# Reading a minibinder interface on Penitrem biosynthesis cluster 1 protein I

A tryptophan on a strand is the landmark of this site on Penitrem biosynthesis cluster 1 protein I, from Penicillium. The site also takes in a loop with consecutive prolines and a helix bearing acidic side chains.

Target sequence, possibly one domain of the protein: MSSFKSQCEIIIDKPAHVVYDFVTTVSNWIGIHPACKGIEGDDGLDKEATVGLRFTETIDVRGWVFQCHWEVRKMVKDQYFEFSLPTDFILPPVYNTIITYIFDPIGDNKTRFIRTMINCTNADATPEQKADFADTDMHTDYLNAVKARLEMS

Starting minibinder, 91 residues: GVLYFFFANANAGQLKRFLAELKALVEKAMSKLKARQAQGKVPKEIVEALQAEANDFYAKVDEIAKTGDKEKARKLILQYQQLMAKIQKQL

The two are predicted to dock like this:
Amino acid sequence: MSSFKSQCEIIIDKPAHVVYDFVTTVSNWIGIHPACKGIEGDDGLDKEATVGLRFTETIDVRGWVFQCHWEVRKMVKDQYFEFSLPTDFILPPVYNTIITYIFDPIGDNKTRFIRTMINCTNADATPEQKADFADTDMHTDYLNAVKARLEMS
Amino acid sequence: GVLYFFFANANAGQLKRFLAELKALVEKAMSKLKARQAQGKVPKEIVEALQAEANDFYAKVDEIAKTGDKEKARKLILQYQQLMAKIQKQL
């Protein structure tokens, strides 16, 4: 069993609670994250998520369409947001994916916005697959899109 | 938002192994579904329909494992997820 971690971050010229409120309202991801093509689920997608909220994200990466069944695992108001796959979802060779967002305040008006992704697999990864897991370009594009949206005058 | 890239860069051996794992998971889910049918908890007609979908999926896994056709594999992954969601709704 192996895990692969990637991490990226950006500075947003907004208070942490602003960034947190935007990101934890999962319907906001549509049209912002380059791979996110849809969000589906029960009530609660248009407001701050709660622990145990389940939703399905349809993603498209280079023509490969997947459905990610997410469950919110941990939230700390204005500081931390974590979600991962439910135990009843498996897409071999990946058996879990854990997404963590951290919202570190920098004074009163800036946030260090950090995204971490961990993928858990039982396959031996080729160099190309390791590079894919480590590649943060699309995720950095998402962070920049959040920054651009929140900093509009 | 989460991306999964493993299949896109799979070599032929990996692709065969990954497809075999998908097949095994559907087989296990269908076995559980049939156990529930035997308990009277799932209608026979639903199990028969899902078995037909599973058989179509198995045939495609076997074909793609022989050919290595990644375009067909790409479509099969979504078919797998949709089939598993239907089965799990009955479990």

Structures and outcomes here are computed, not measured: each mutation's effect is inferred from how a structure prediction rates the interface. Every variant is made from the best design so far, the baseline, and compared with it.

## Where binder helices 1, 2 and 4 meet the target

Phe5Ser, in binder helix 1, leaves computed binding about the same and is not kept. The phenylalanine lies against target Val61 and Asp132, whereas serine hydrogen-bonds to Asp132. The polar contact may offset the lost packing.

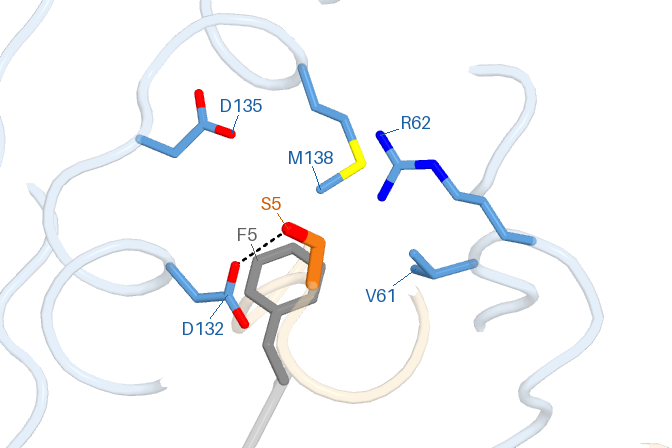
Phe5Ser, with the old side chain gray, the new one orange, and target residues including Val61 and Asp132 blue. Each close-up shows one of several predicted models, with close polar atoms joined by dashes; the text counts only contacts that most of the models share.

Ile77Met, in binder helix 4, comes out level in the prediction, so isoleucine stays. Both side chains touch target Phe66, but methionine exchanges target Trp64 for Leu91, apparently an even hydrophobic trade.

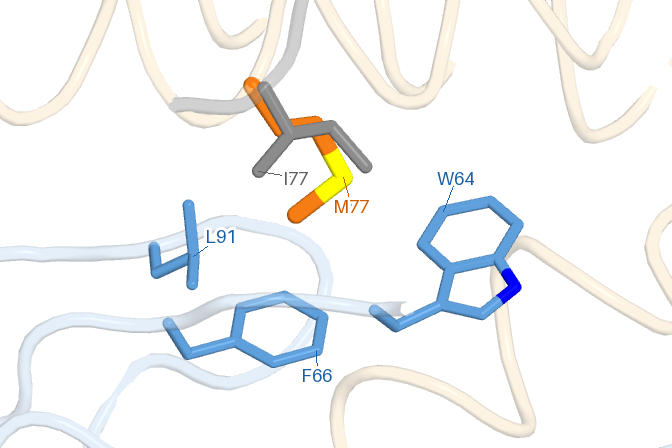
Ile77Met with target Trp64, Phe66 and Leu91.

Glu21Phe, in binder helix 2, is predicted to bind far worse and is dropped. Glutamate rests against target Pro92, while the variant cannot be placed reliably. A bulky ring may fit poorly beside this loop, though no modelled contact confirms it.

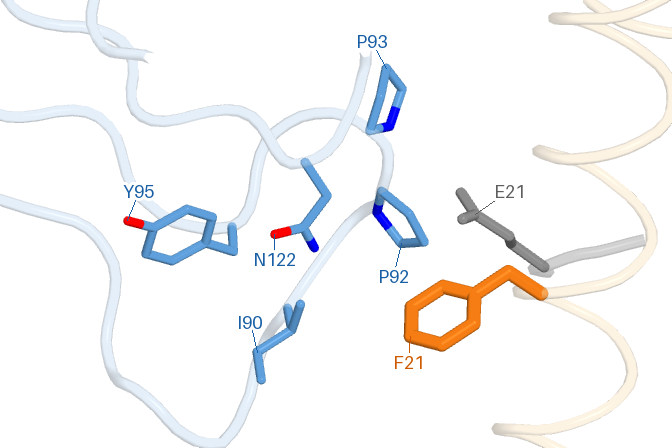
Glu21Phe with target Pro92, Pro93 and Asn122.

With Leu25Asp in binder helix 2 and Gln81Met in helix 4, computed binding goes down sharply, and neither is retained. Leucine touches target Pro92, and glutamine hydrogen-bonds to the backbone of target Gln67. The variant has no dependable binding geometry. Either placing a charge against proline or losing the hydrogen bond could be responsible.

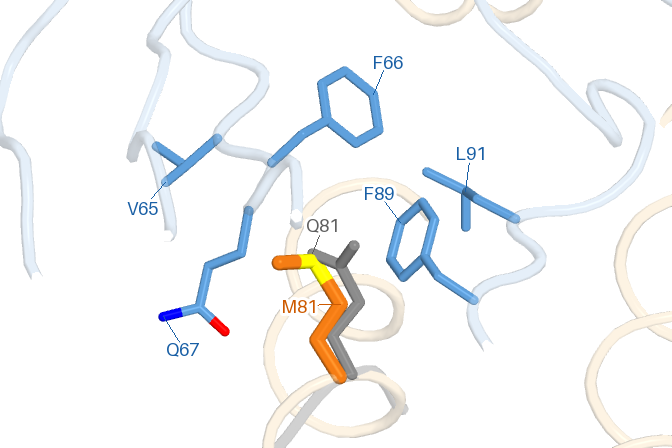
Gln81Met, laid onto the baseline's pose, with target Val65, Phe66 and Gln67.

## Around the binder's amino terminus

Tyr4Met, in binder helix 1, is predicted to bind about as well as the baseline, which stands. Tyrosine sits against target Leu91, Val94 and Phe133; methionine only grazes Phe133 and nearby residues. The contacts do not explain why this loss is tolerated.

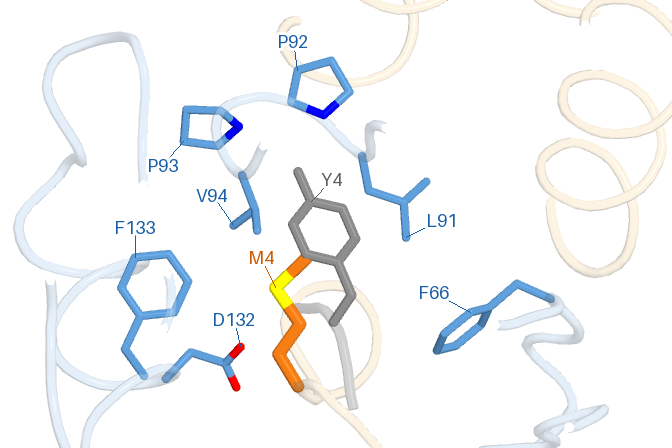
Tyr4Met with target Leu91, Val94 and Phe133.

Combining Leu3Arg in binder helix 1 with Glu21Pro in helix 2 makes little predicted difference, and the pair is set aside. Leucine brushes target Met117 and His139. In the variant the binder shifts, and arginine reaches target Cys68, Trp70 and Val94 and hydrogen-bonds to Thr97. Proline keeps the contact with target Pro92, suggesting that position 21 can do without a charge, at least in this pairing.

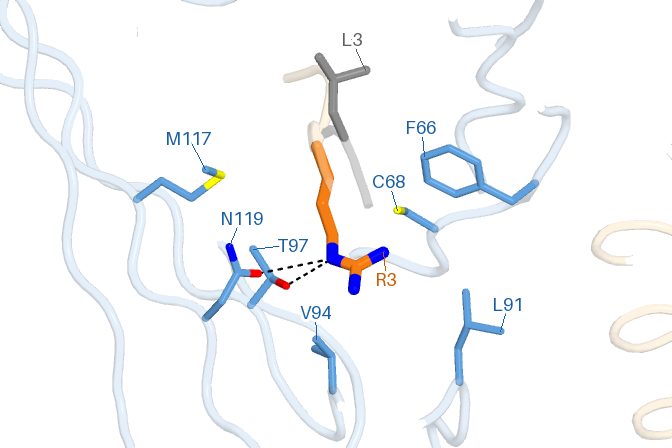
Leu3Arg with target Cys68, Val94 and Thr97.

Tyr4Arg with Ala8Met, both in binder helix 1, roughly ties in the prediction and is not adopted. Arginine replaces tyrosine's hydrophobic packing with a salt bridge to target Asp135, while position 8 moves from target Trp64 to Val61. These gains and losses may cancel.

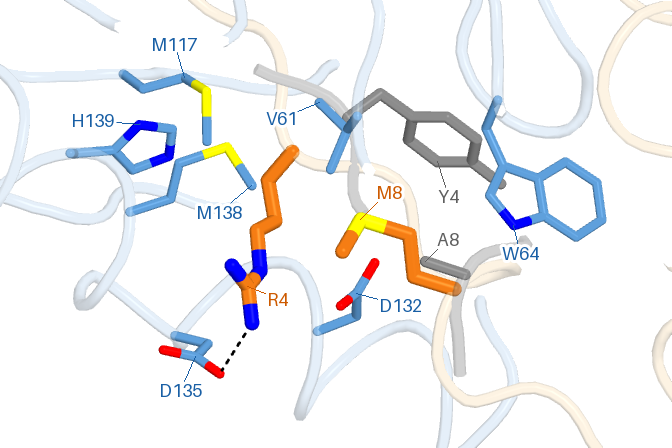
Tyr4Arg and Ala8Met, with the old binder laid onto the new pose, beside target Val61, Trp64 and Asp135.

## The target's Trp64 strand and proline loop

Arg74Trp, in binder helix 4, is predicted to bind more weakly and is discarded. Arginine lies along target Gly63 and Trp64 and hydrogen-bonds to the Gly63 backbone. With tryptophan the binder's placement becomes uncertain, perhaps because a rigid, broad ring is harder to accommodate.

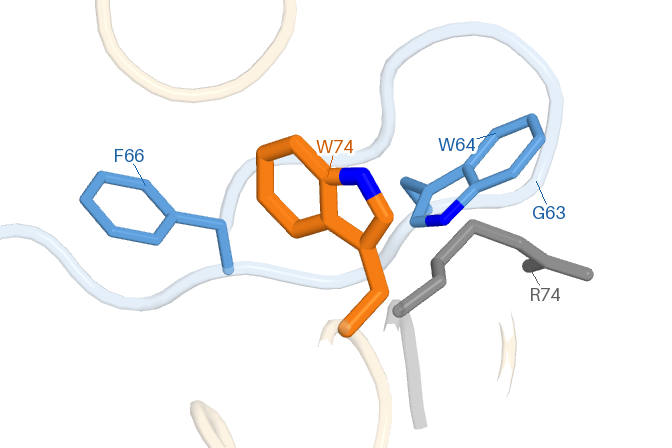
Arg74Trp with target Gly63, Trp64 and Phe66.

Ile77His and Gln81Tyr, both in binder helix 4, together come out far behind in the prediction, leaving the baseline in place. The original residues cover target Trp64, Phe66 and Gln67, and the variant yields no trustworthy pose. Histidine may be too polar for the aromatic patch, or tyrosine unable to replace glutamine's bond to the target backbone.

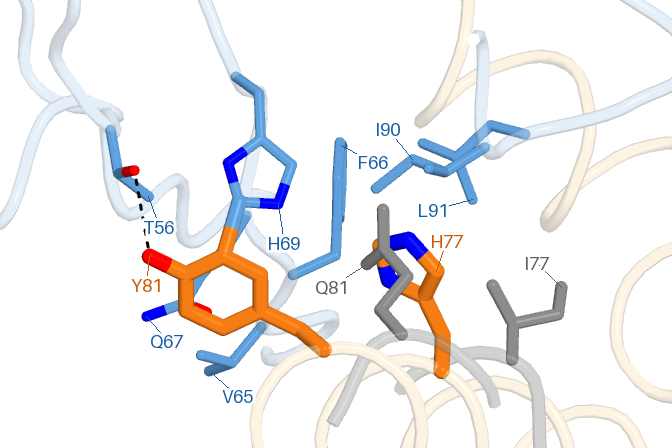
Ile77His and Gln81Tyr with target Phe66, Gln67 and Leu91.

Phe7Tyr, in binder helix 1, is predicted to bind more tightly and becomes the baseline. The ring still meets target Trp64 and Pro93, and the residue now also touches Pro92 and hydrogen-bonds to its backbone. A proline's backbone carbonyl can accept a hydrogen bond, so the added hydroxyl probably supplies a donor without sacrificing aromatic packing.

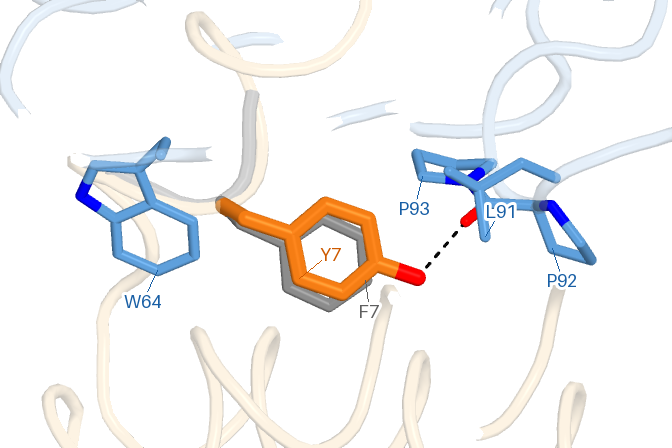
Phe7Tyr with target Trp64, Pro92 and Pro93.

Computed binding holds roughly steady with Arg74Leu in binder helix 4, so arginine remains. Leucine gives up the hydrogen bond to target Gly63 but still contacts Trp64, which suggests that the bond is dispensable.

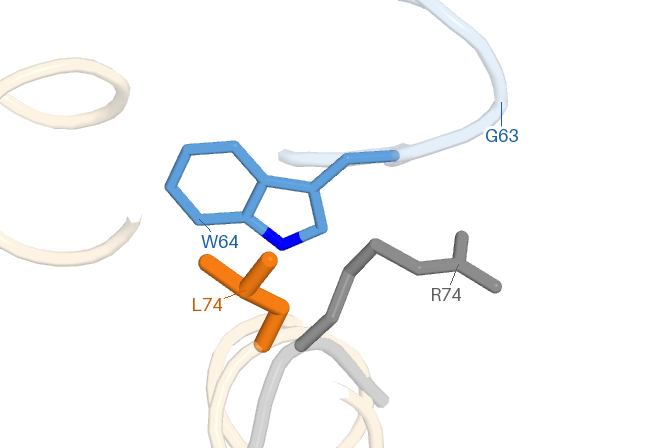
Arg74Leu with target Gly63 and Trp64.

## The target helix around Asp132

Phe5Ser, in binder helix 1 and now alongside Tyr7, is predicted to boost binding and is carried forward. Here phenylalanine contacts target Asp132 and Phe133. Serine preserves that packing, hydrogen-bonds to Asp132 and adds a backbone hydrogen bond with target Gln129, as does binder Asn9. The same mutation was neutral earlier, so Tyr7 may seat the helix where a small hydroxyl side chain is more useful.

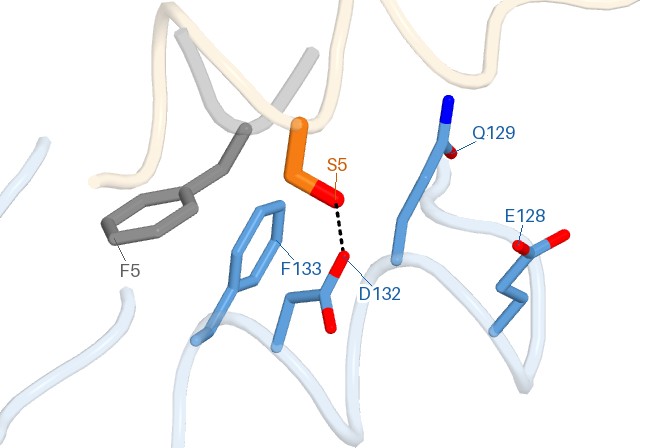
Phe5Ser with target Gln129, Asp132 and Phe133.

Asn9Met in binder helix 1, paired with Tyr80Met in helix 4, is predicted to diminish binding, and both are dropped. Asparagine hydrogen-bonds to target Gln129 and Asp132, and tyrosine to the backbone of target Ile90. The variant shifts, with Met9 against target Trp64 and Met80 scarcely reaching Ile90. Lost polar anchoring is a plausible cause, but neither mutation can be singled out.

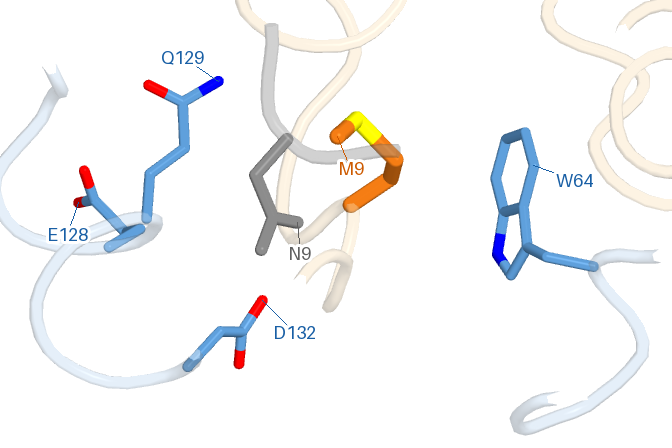
Asn9Met with target Trp64, Gln129 and Asp132.

## Between target Trp64 and Pro92

Arg74Lys, in binder helix 4, has no clear effect on predicted binding and is not taken up. Lysine lies against target Gly63 and Trp64 without arginine's hydrogen bond. As with leucine, a nonaromatic side chain touching Trp64 seems sufficient.

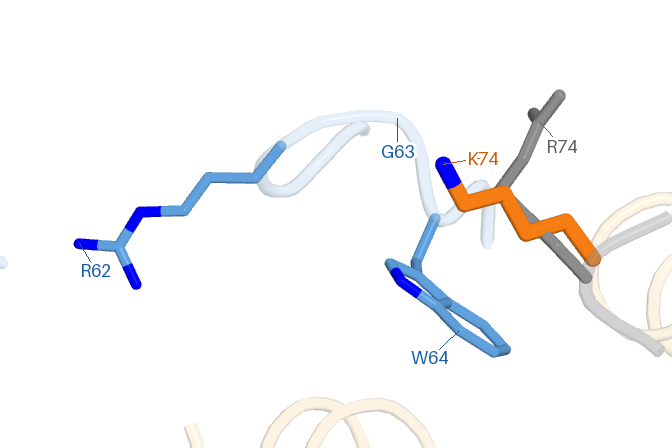
Arg74Lys with target Arg62, Gly63 and Trp64.

Tyr7Leu, in binder helix 1, is predicted to bind much more weakly, so tyrosine stays. Leucine contacts target Trp64 and Phe66 but loses Pro92, Pro93 and the hydrogen bond to the Pro92 backbone. Binder Asn9 also loses contacts. Taken with the phenylalanine comparison, this suggests that a ring spans the gap from tryptophan to loop and the hydroxyl secures it.

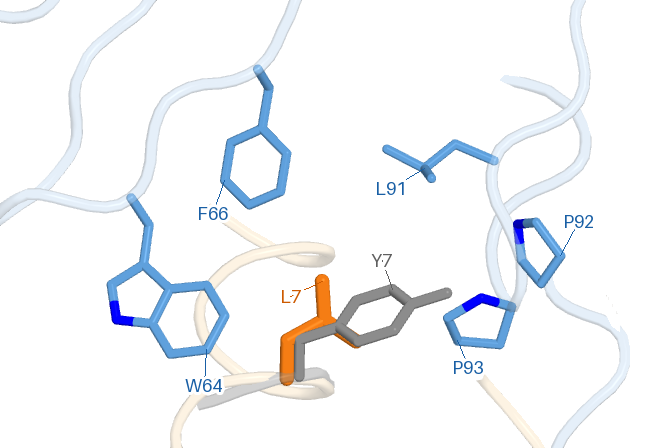
Tyr7Leu with target Trp64, Phe66, Pro92 and Pro93.

Gly1Ser at the binder's amino terminus and Leu22Met in helix 2 together come out ahead in the prediction, and both are kept. Glycine has no steady target contact, and serine only skims target Val61. Methionine retains leucine's contact with target Pro92 and extends to Leu91, while binder Arg17 gains a hydrogen bond to the backbone of target Asn122. Broader coverage of the proline loop may help, although neither mutation is tested alone.

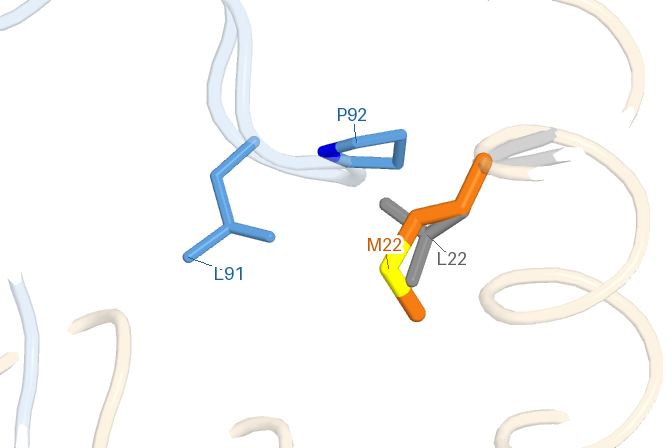
Leu22Met with target Leu91 and Pro92.

## The whole interface

The best design combines Gly1Ser, Phe5Ser, Phe7Tyr and Leu22Met. Its modelled interface is confident, and it is predicted to bind far better than the start.

Final sequence: SVLYSFYANANAGQLKRFLAEMKALVEKAMSKLKARQAQGKVPKEIVEALQAEANDFYAKVDEIAKTGDKEKARKLILQYQQLMAKIQKQL

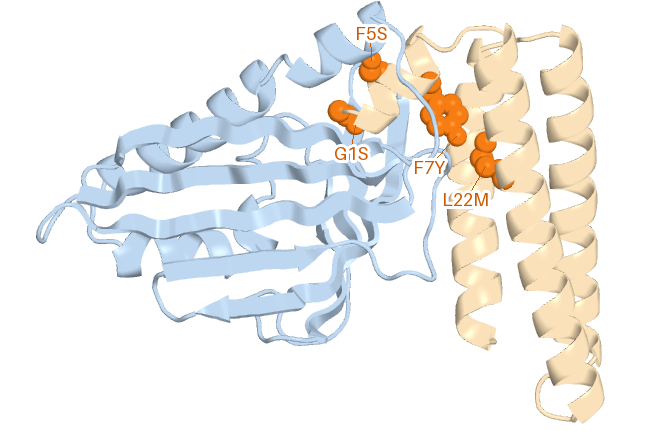
The final complex, with the target pale blue, the binder pale orange and side chains that differ from the start as orange spheres.

The predictions favor hydrophobic cover over target Trp64 and the proline loop, supported by hydrogen bonds to the target backbone. At binder position 7, tyrosine does best of the residues tried. With it present, position 5 prefers serine to phenylalanine beside target Asp132. Binder Met22, against target Leu91 and Pro92, is favored together with Ser1.

Paired mutations suggest, less directly, keeping binder positions 25 and 77 hydrophobic and retaining the hydrogen-bonding residues Asn9, Tyr80 and Gln81. Binder position 4 tolerates methionine, and position 74 accepts leucine or lysine. The predictions argue against leucine at position 7, phenylalanine at 21 and tryptophan at 74.